A nanobody against a GIY-YIG domain protein

A tyrosine on a helix marks this site on a GIY-YIG domain-containing protein from an Omnitrophica bacterium, with a loop and a strand following it along the chain. All structures and effects on binding here are computed, and none has been tested experimentally.

Target: MASLNMQGPYVLVPDKIDEVVPAKTPGNYAIGYVADSDFIVRYVGRASTDLNRELKGMVYRLSDCLFFKFSMAKSSKEAFKKECINYHDFGGNTQLKNTGHPVRRNGEEDWKCPCCDV

Starting nanobody: QVQLQESGGGLVQPGGSLRLSCAASGSISNIVIMGWYRQDPGKGRELVALINRASATYYAGSVKGRFTISRDNAKNTVYLEMSSLKPEDTAVYYCNALTREGRYGYYDFWGQGTQVTVSS

Numbering is sequential along each chain, without an antibody numbering scheme. Substitutions are always in the binder, and each design is built on and compared with the template, the best design so far.

1. The first design is p.Arg103Lys/p.Tyr104Asp/p.Tyr106Thr, in CDR3. Binder Arg103 lies near the like-charged target Arg61, Tyr104 rests on target Arg53 and Gly57, and Tyr106 covers target Pro14, Lys56 and Val59, hydrogen-bonding to the Lys56 backbone. The variant is expected to fall short of the template. Lys103 gains a backbone hydrogen bond to Arg61, but Asp104 has no stable contact and Thr106 keeps only Val59. Losing two broad rings probably outweighs the gain.

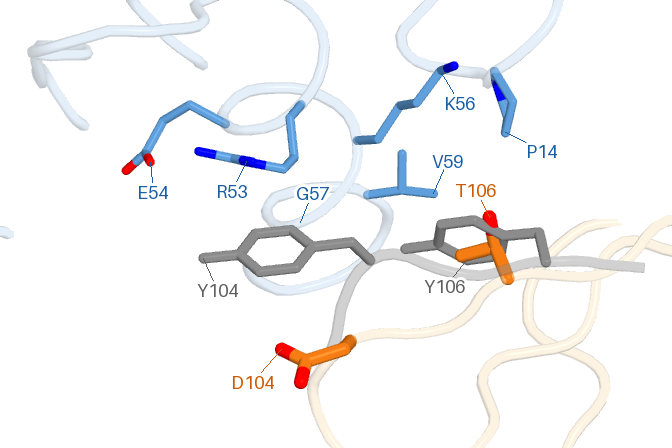
p.Tyr106Thr and p.Tyr104Asp near target Pro14, Arg53, Lys56, Gly57 and Val59, with old side chains gray, new ones orange and target residues blue. Throughout, dashed lines are the polar contacts of just the one model drawn; only those that persist from model to model count as bonds in the text.

2. In CDR2, p.Ala54Gly removes a methyl group that rests against target Ser63. In the model this enhances binding, and the design becomes the template. The Gly54 backbone hydrogen-bonds to target Tyr60, perhaps because glycine lets the loop settle closer.

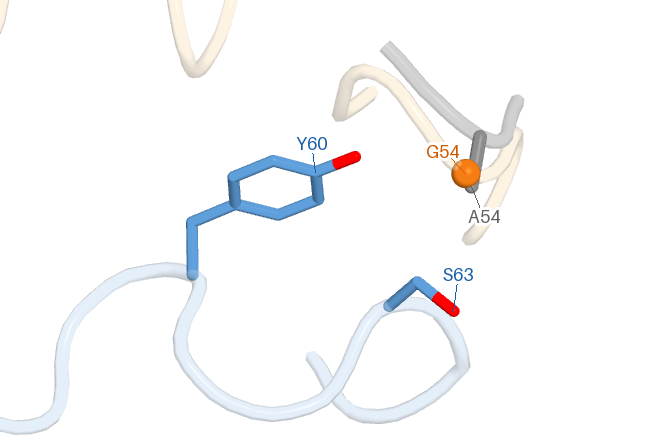
p.Ala54Gly beside target Tyr60 and Ser63.

3. p.Gly105Asp replaces a CDR3 residue with no lasting target contact. The prediction is a large improvement, and this is the new template. Asp105 makes no lasting contact either, but binder Asn52 leaves target Tyr60 and Ser63 to hydrogen-bond with the Cys65 backbone. Binder Ala56 now meets Cys65, and binder Arg100 lies against Tyr60. The effect seems indirect, possibly through a less flexible CDR3.

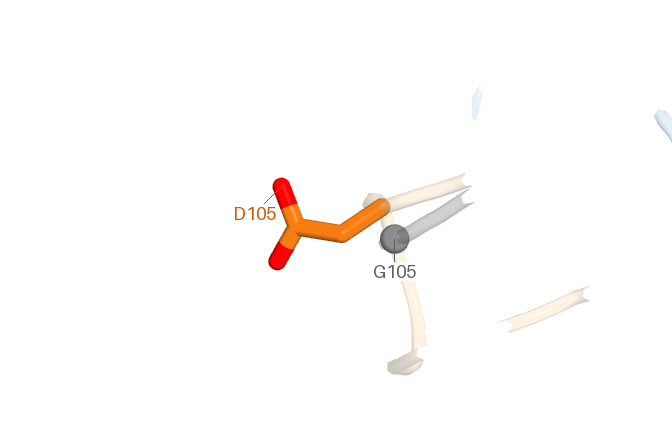
p.Gly105Asp, with no target residue close enough to draw.

4. p.Tyr104Ser removes the ring lying on target Arg53 and Gly57. Predicted binding is greatly diminished. Ser104 only grazes that helix, and the binder's Asn52 and Ala56 lose target Cys65. Serine is probably too small to replace the ring's flat surface.

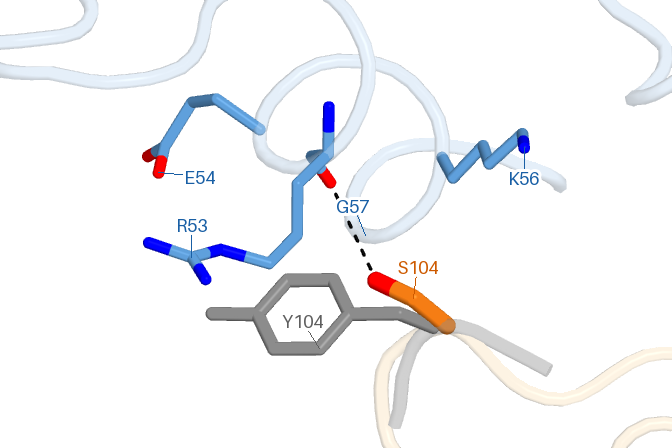
p.Tyr104Ser near target Arg53, Glu54, Lys56 and Gly57.

5. The same ring, with its contacts to target Arg53 and Gly57, is altered by p.Tyr104Pro. The modeled grip is much loosened. Pro104 has no stable contact, so lack of reach is again a likely cause, and proline may also distort the loop.

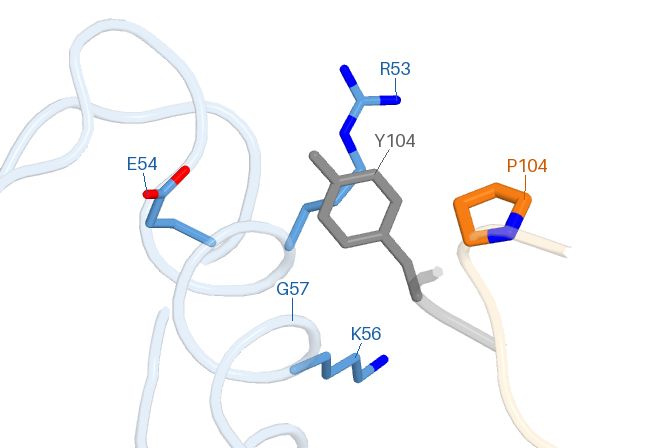
p.Tyr104Pro near target Arg53, Glu54, Lys56 and Gly57.

6. p.Arg53Ile/p.Gly54Ser/p.Thr57Met changes three lightly engaged CDR2 residues: binder Arg53 brushes target Tyr60, Gly54 brushes target Ser63, and Thr57 brushes target Leu66 and Phe67. The variant is expected to fall far short of the template. Ile53 and Ser54 press more firmly on their partners and Met57 grazes only Leu66, while the contacts to target Cys65 disappear. The loop may be displaced, though no single substitution can be blamed.

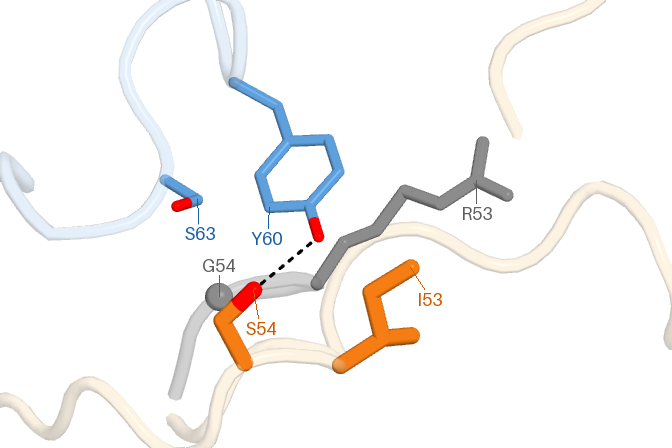
p.Gly54Ser and p.Arg53Ile beside target Tyr60 and Ser63.

7. p.Thr57Asn changes only the threonine at the edge of target Leu66 and Phe67. It appears to impair modeled binding severely. Asn57 touches the same pair just as lightly, so its own contacts do not explain the result. The binder does lose target Cys65, which suggests that the branched threonine supports the shape of CDR2.

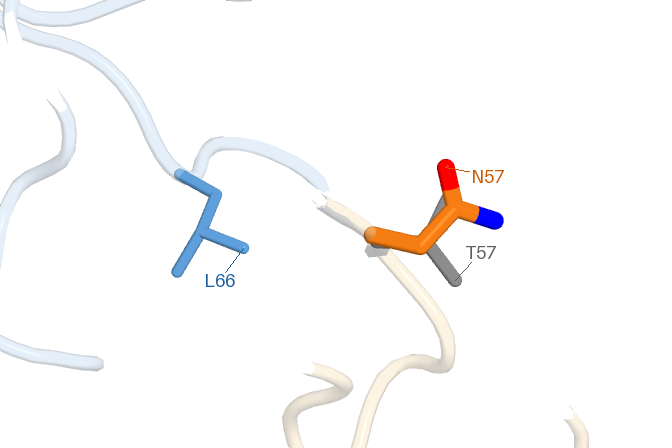
p.Thr57Asn near target Leu66.

8. In p.Thr99Val/p.Tyr107Glu/p.Asp108Asn, the first two CDR3 residues have no steady target contact, while Asp108 sits near the like-charged target Asp15. The prediction is an improvement, and all three substitutions enter the template. Val99 and Glu107 stay off the target, Asn108 grazes Asp15, and binder Tyr106 adds a contact with target Tyr60. Relief of charge repulsion is plausible, but its contribution is not isolated.

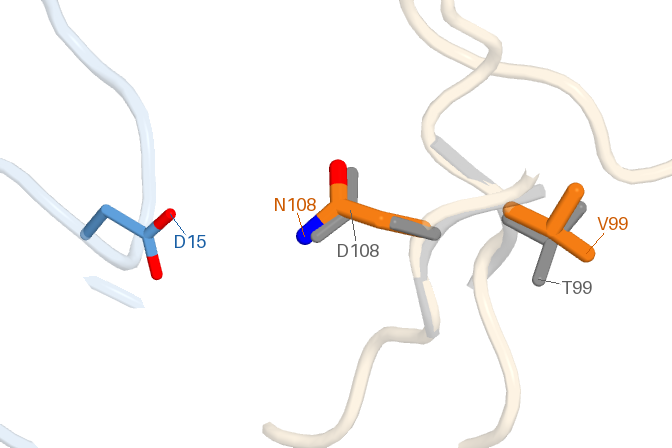
p.Asp108Asn and p.Thr99Val, with target Asp15.

9. p.Leu98Tyr/p.Tyr104Thr/p.Tyr106Leu changes the leucine on target Pro14 and both tyrosines along the helix, Tyr104 on target Arg53 and Gly57 and Tyr106 on target Pro14, Lys56, Val59 and Tyr60. Predicted binding is diminished. Tyr98 adds target Val13 and a hydrogen bond to target Asp15, and Thr104 keeps both partners. However, Leu106 loses Tyr60 and the Lys56 backbone bond, and CDR2 lets go of target Cys65. The new contacts apparently do not cover these losses.

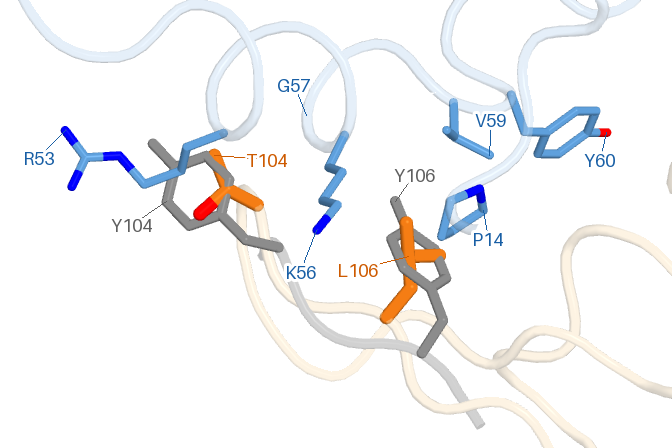
p.Tyr106Leu and p.Tyr104Thr near target Pro14, Arg53, Lys56, Gly57, Val59 and Tyr60.

10. p.Asn52Ile replaces the CDR2 amide that hydrogen-bonds to the target's Cys65 backbone and rests on its Leu66. The computed grip is much loosened. Ile52 contacts target Ser63 and Leu66, but its side chain cannot hydrogen-bond, and binder Ile33, Ala56 and Tyr58 each lose a contact. The amide probably holds this part of the interface in register.

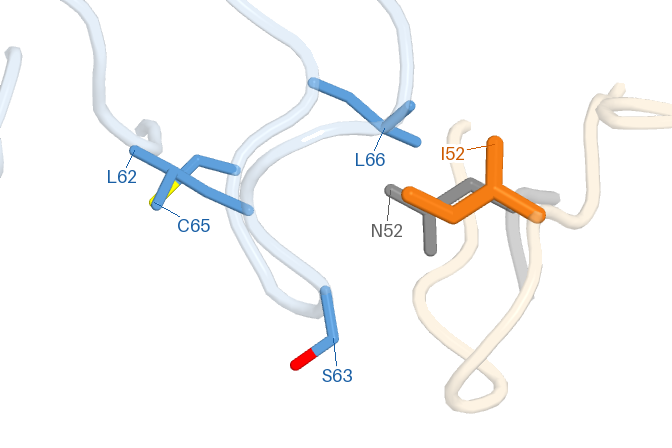
p.Asn52Ile beside target Leu62, Ser63, Cys65 and Leu66.

11. p.Gly54Ser, now alone, adds a side chain where glycine skims target Ser63. The variant is expected to bind less well than the template. Ser54 sits against Ser63, but CDR2 loses target Cys65. Both alanine and serine trail glycine here, suggesting that even a small side chain gets in the way.

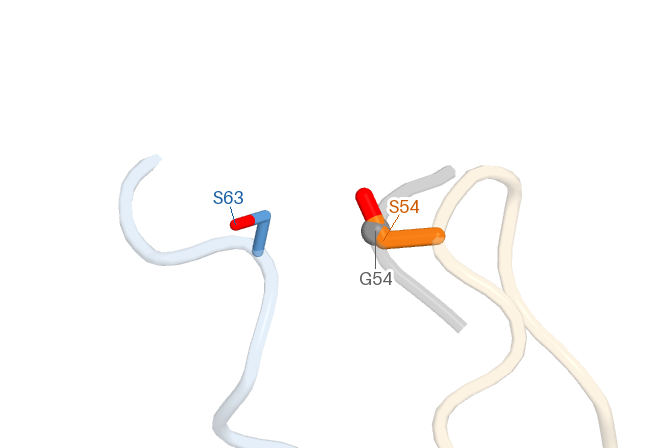
p.Gly54Ser beside target Ser63.

12. p.Tyr58His changes the CDR2 ring that lies on target Val11 and Phe67. The model indicates impaired binding. His58 retains both partners, so the smaller, more polar ring may simply suit this hydrophobic patch less well.

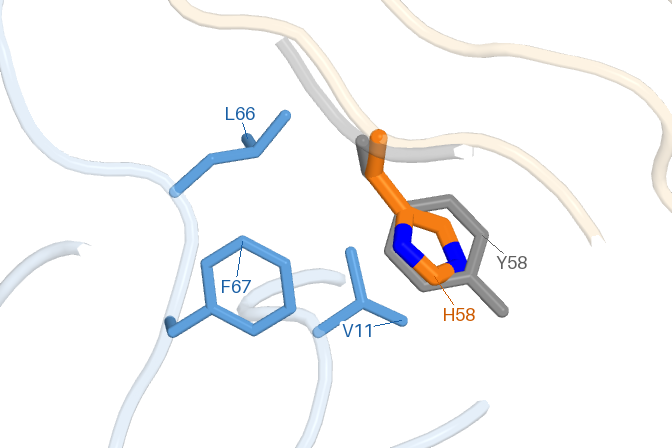
p.Tyr58His near target Val11, Leu66 and Phe67.

13. p.Ser55Pro replaces a CDR2 residue in faint contact with target Ser63. The prediction is a probable wash, and the template keeps its serine. Pro55 rests on Ser63, and the binder's Asn52 and Ala56 gain hydrogen bonds to the backbone of target Leu62 and Ser63, respectively. The turn seems to tolerate proline, but the extra contacts bring no evident gain.

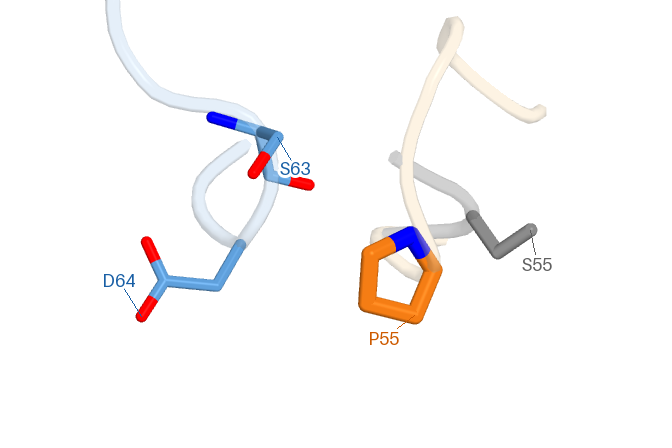
p.Ser55Pro beside target Ser63 and Asp64.

14. In p.Tyr58Leu/p.Arg100Asn/p.Arg103Trp, Tyr58 starts on target Val11 and Phe67, Arg100 lies against and hydrogen-bonds to target Tyr60, and Arg103 skims target Lys56, Gly57 and Tyr60. Predicted binding is greatly diminished. Leu58 keeps its partners and adds target Leu66, Asn100 touches Tyr60 without the bond, and Trp103 remains peripheral. The lost bond, the lost ring and the release of target Cys65 may all contribute.

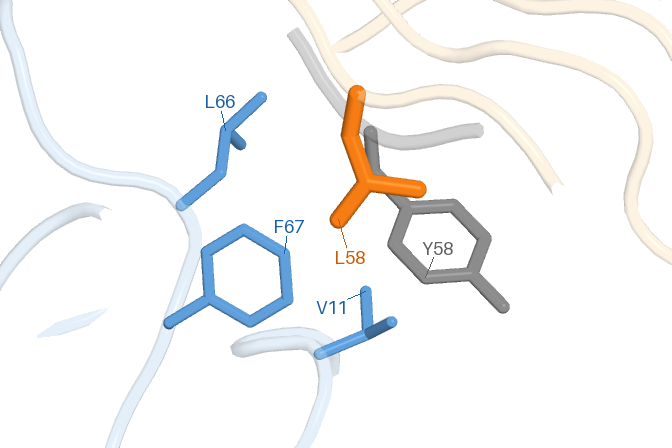
p.Tyr58Leu near target Val11, Leu66 and Phe67.

15. p.Leu50Arg alters a CDR2 leucine that lightly touches target Val11, Val13 and Leu66. The predicted grip is far looser. The model cannot place the binder reliably, so new contacts are unknown. A long, charged side chain is probably a poor match for these hydrophobic neighbors.

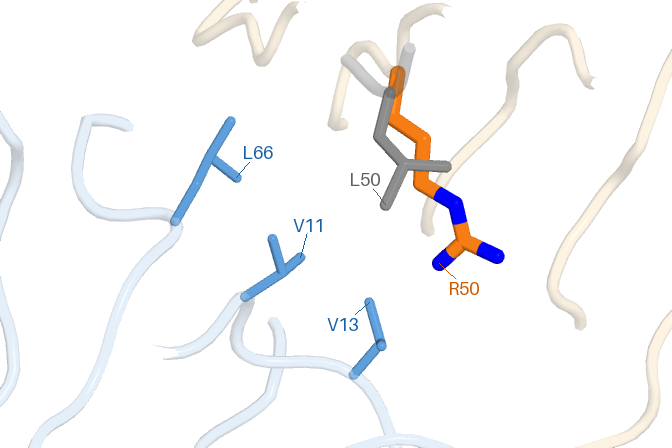
p.Leu50Arg near target Val11, Val13 and Leu66.

16. p.Glu101Leu replaces a CDR3 residue with no persistent target contact. The variant is expected to roughly equal the template and is not carried forward. Leu101 also stays clear of the target, which likely explains why losing the charge matters little.

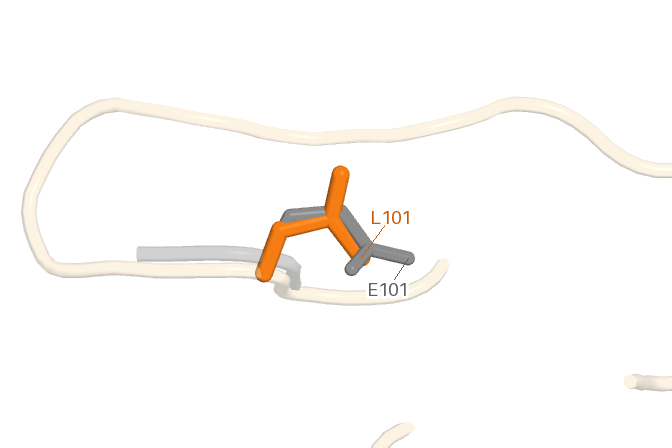
p.Glu101Leu, with no target residue close enough to draw.

17. p.Leu50Arg/p.Asn52Lys/p.Thr57Leu changes the CDR2 leucine near target Val11, Val13 and Leu66, the asparagine bonded to target Cys65, and the threonine bordering target Leu66 and Phe67. Modeled binding is severely impaired, and no dependable arrangement of the complex emerges. Arg50 alone has the same effect, so little can be inferred about the other two substitutions.

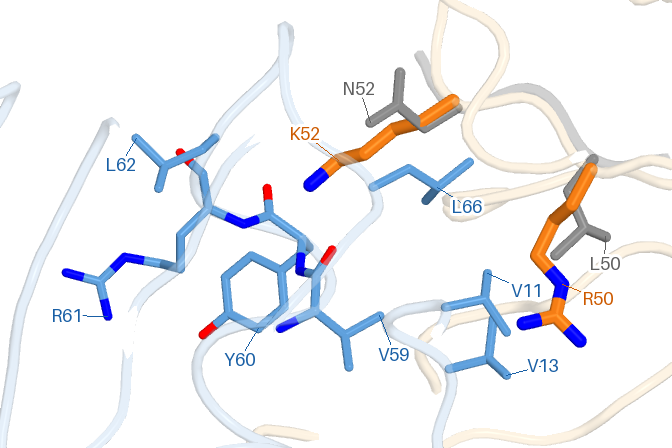
p.Asn52Lys and p.Leu50Arg laid onto the earlier design's pose, near target Val11, Val13, Val59, Tyr60, Arg61, Leu62 and Leu66.

The best overall is design 8, carrying p.Ala54Gly/p.Thr99Val/p.Gly105Asp/p.Tyr107Glu/p.Asp108Asn. It is predicted to bind far better than the starting nanobody, and its interface is modeled with confidence.

Final nanobody: QVQLQESGGGLVQPGGSLRLSCAASGSISNIVIMGWYRQDPGKGRELVALINRGSATYYAGSVKGRFTISRDNAKNTVYLEMSSLKPEDTAVYYCNALVREGRYDYENFWGQGTQVTVSS

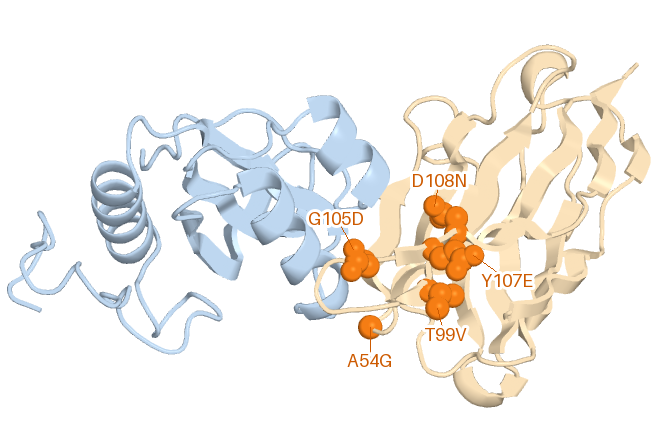
The final complex, with the target pale blue, the binder pale orange and side chains that differ from the start as orange spheres.

Along the target's helix from Arg53 to Tyr60, the predictions favor broad aromatic side chains at binder positions 104 and 106, with the direct evidence strongest at 104. In the best design, binder Val32, Arg100 and Tyr106 gather around target Tyr60, and binder Leu98 covers target Pro14. Aspartate is strongly favored over glycine at binder position 105, despite making no steady contact. A neutral residue at 108, facing target Asp15, may also help.

At the target's loop and strand, the predictions favor binder Asn52 for its bond to the Cys65 backbone, glycine at 54, threonine at 57, and tyrosine at 58 over target Val11 and Phe67. Binder positions 55 and 101 each tolerate the one change tried. The changes to avoid are arginine at 50 beside the hydrophobic patch, a hydrophobic replacement for Asn52, a side chain at 54 and a small residue at 104. Extra contacts elsewhere do not make up for it when CDR2 loses its modeled hold on target Cys65.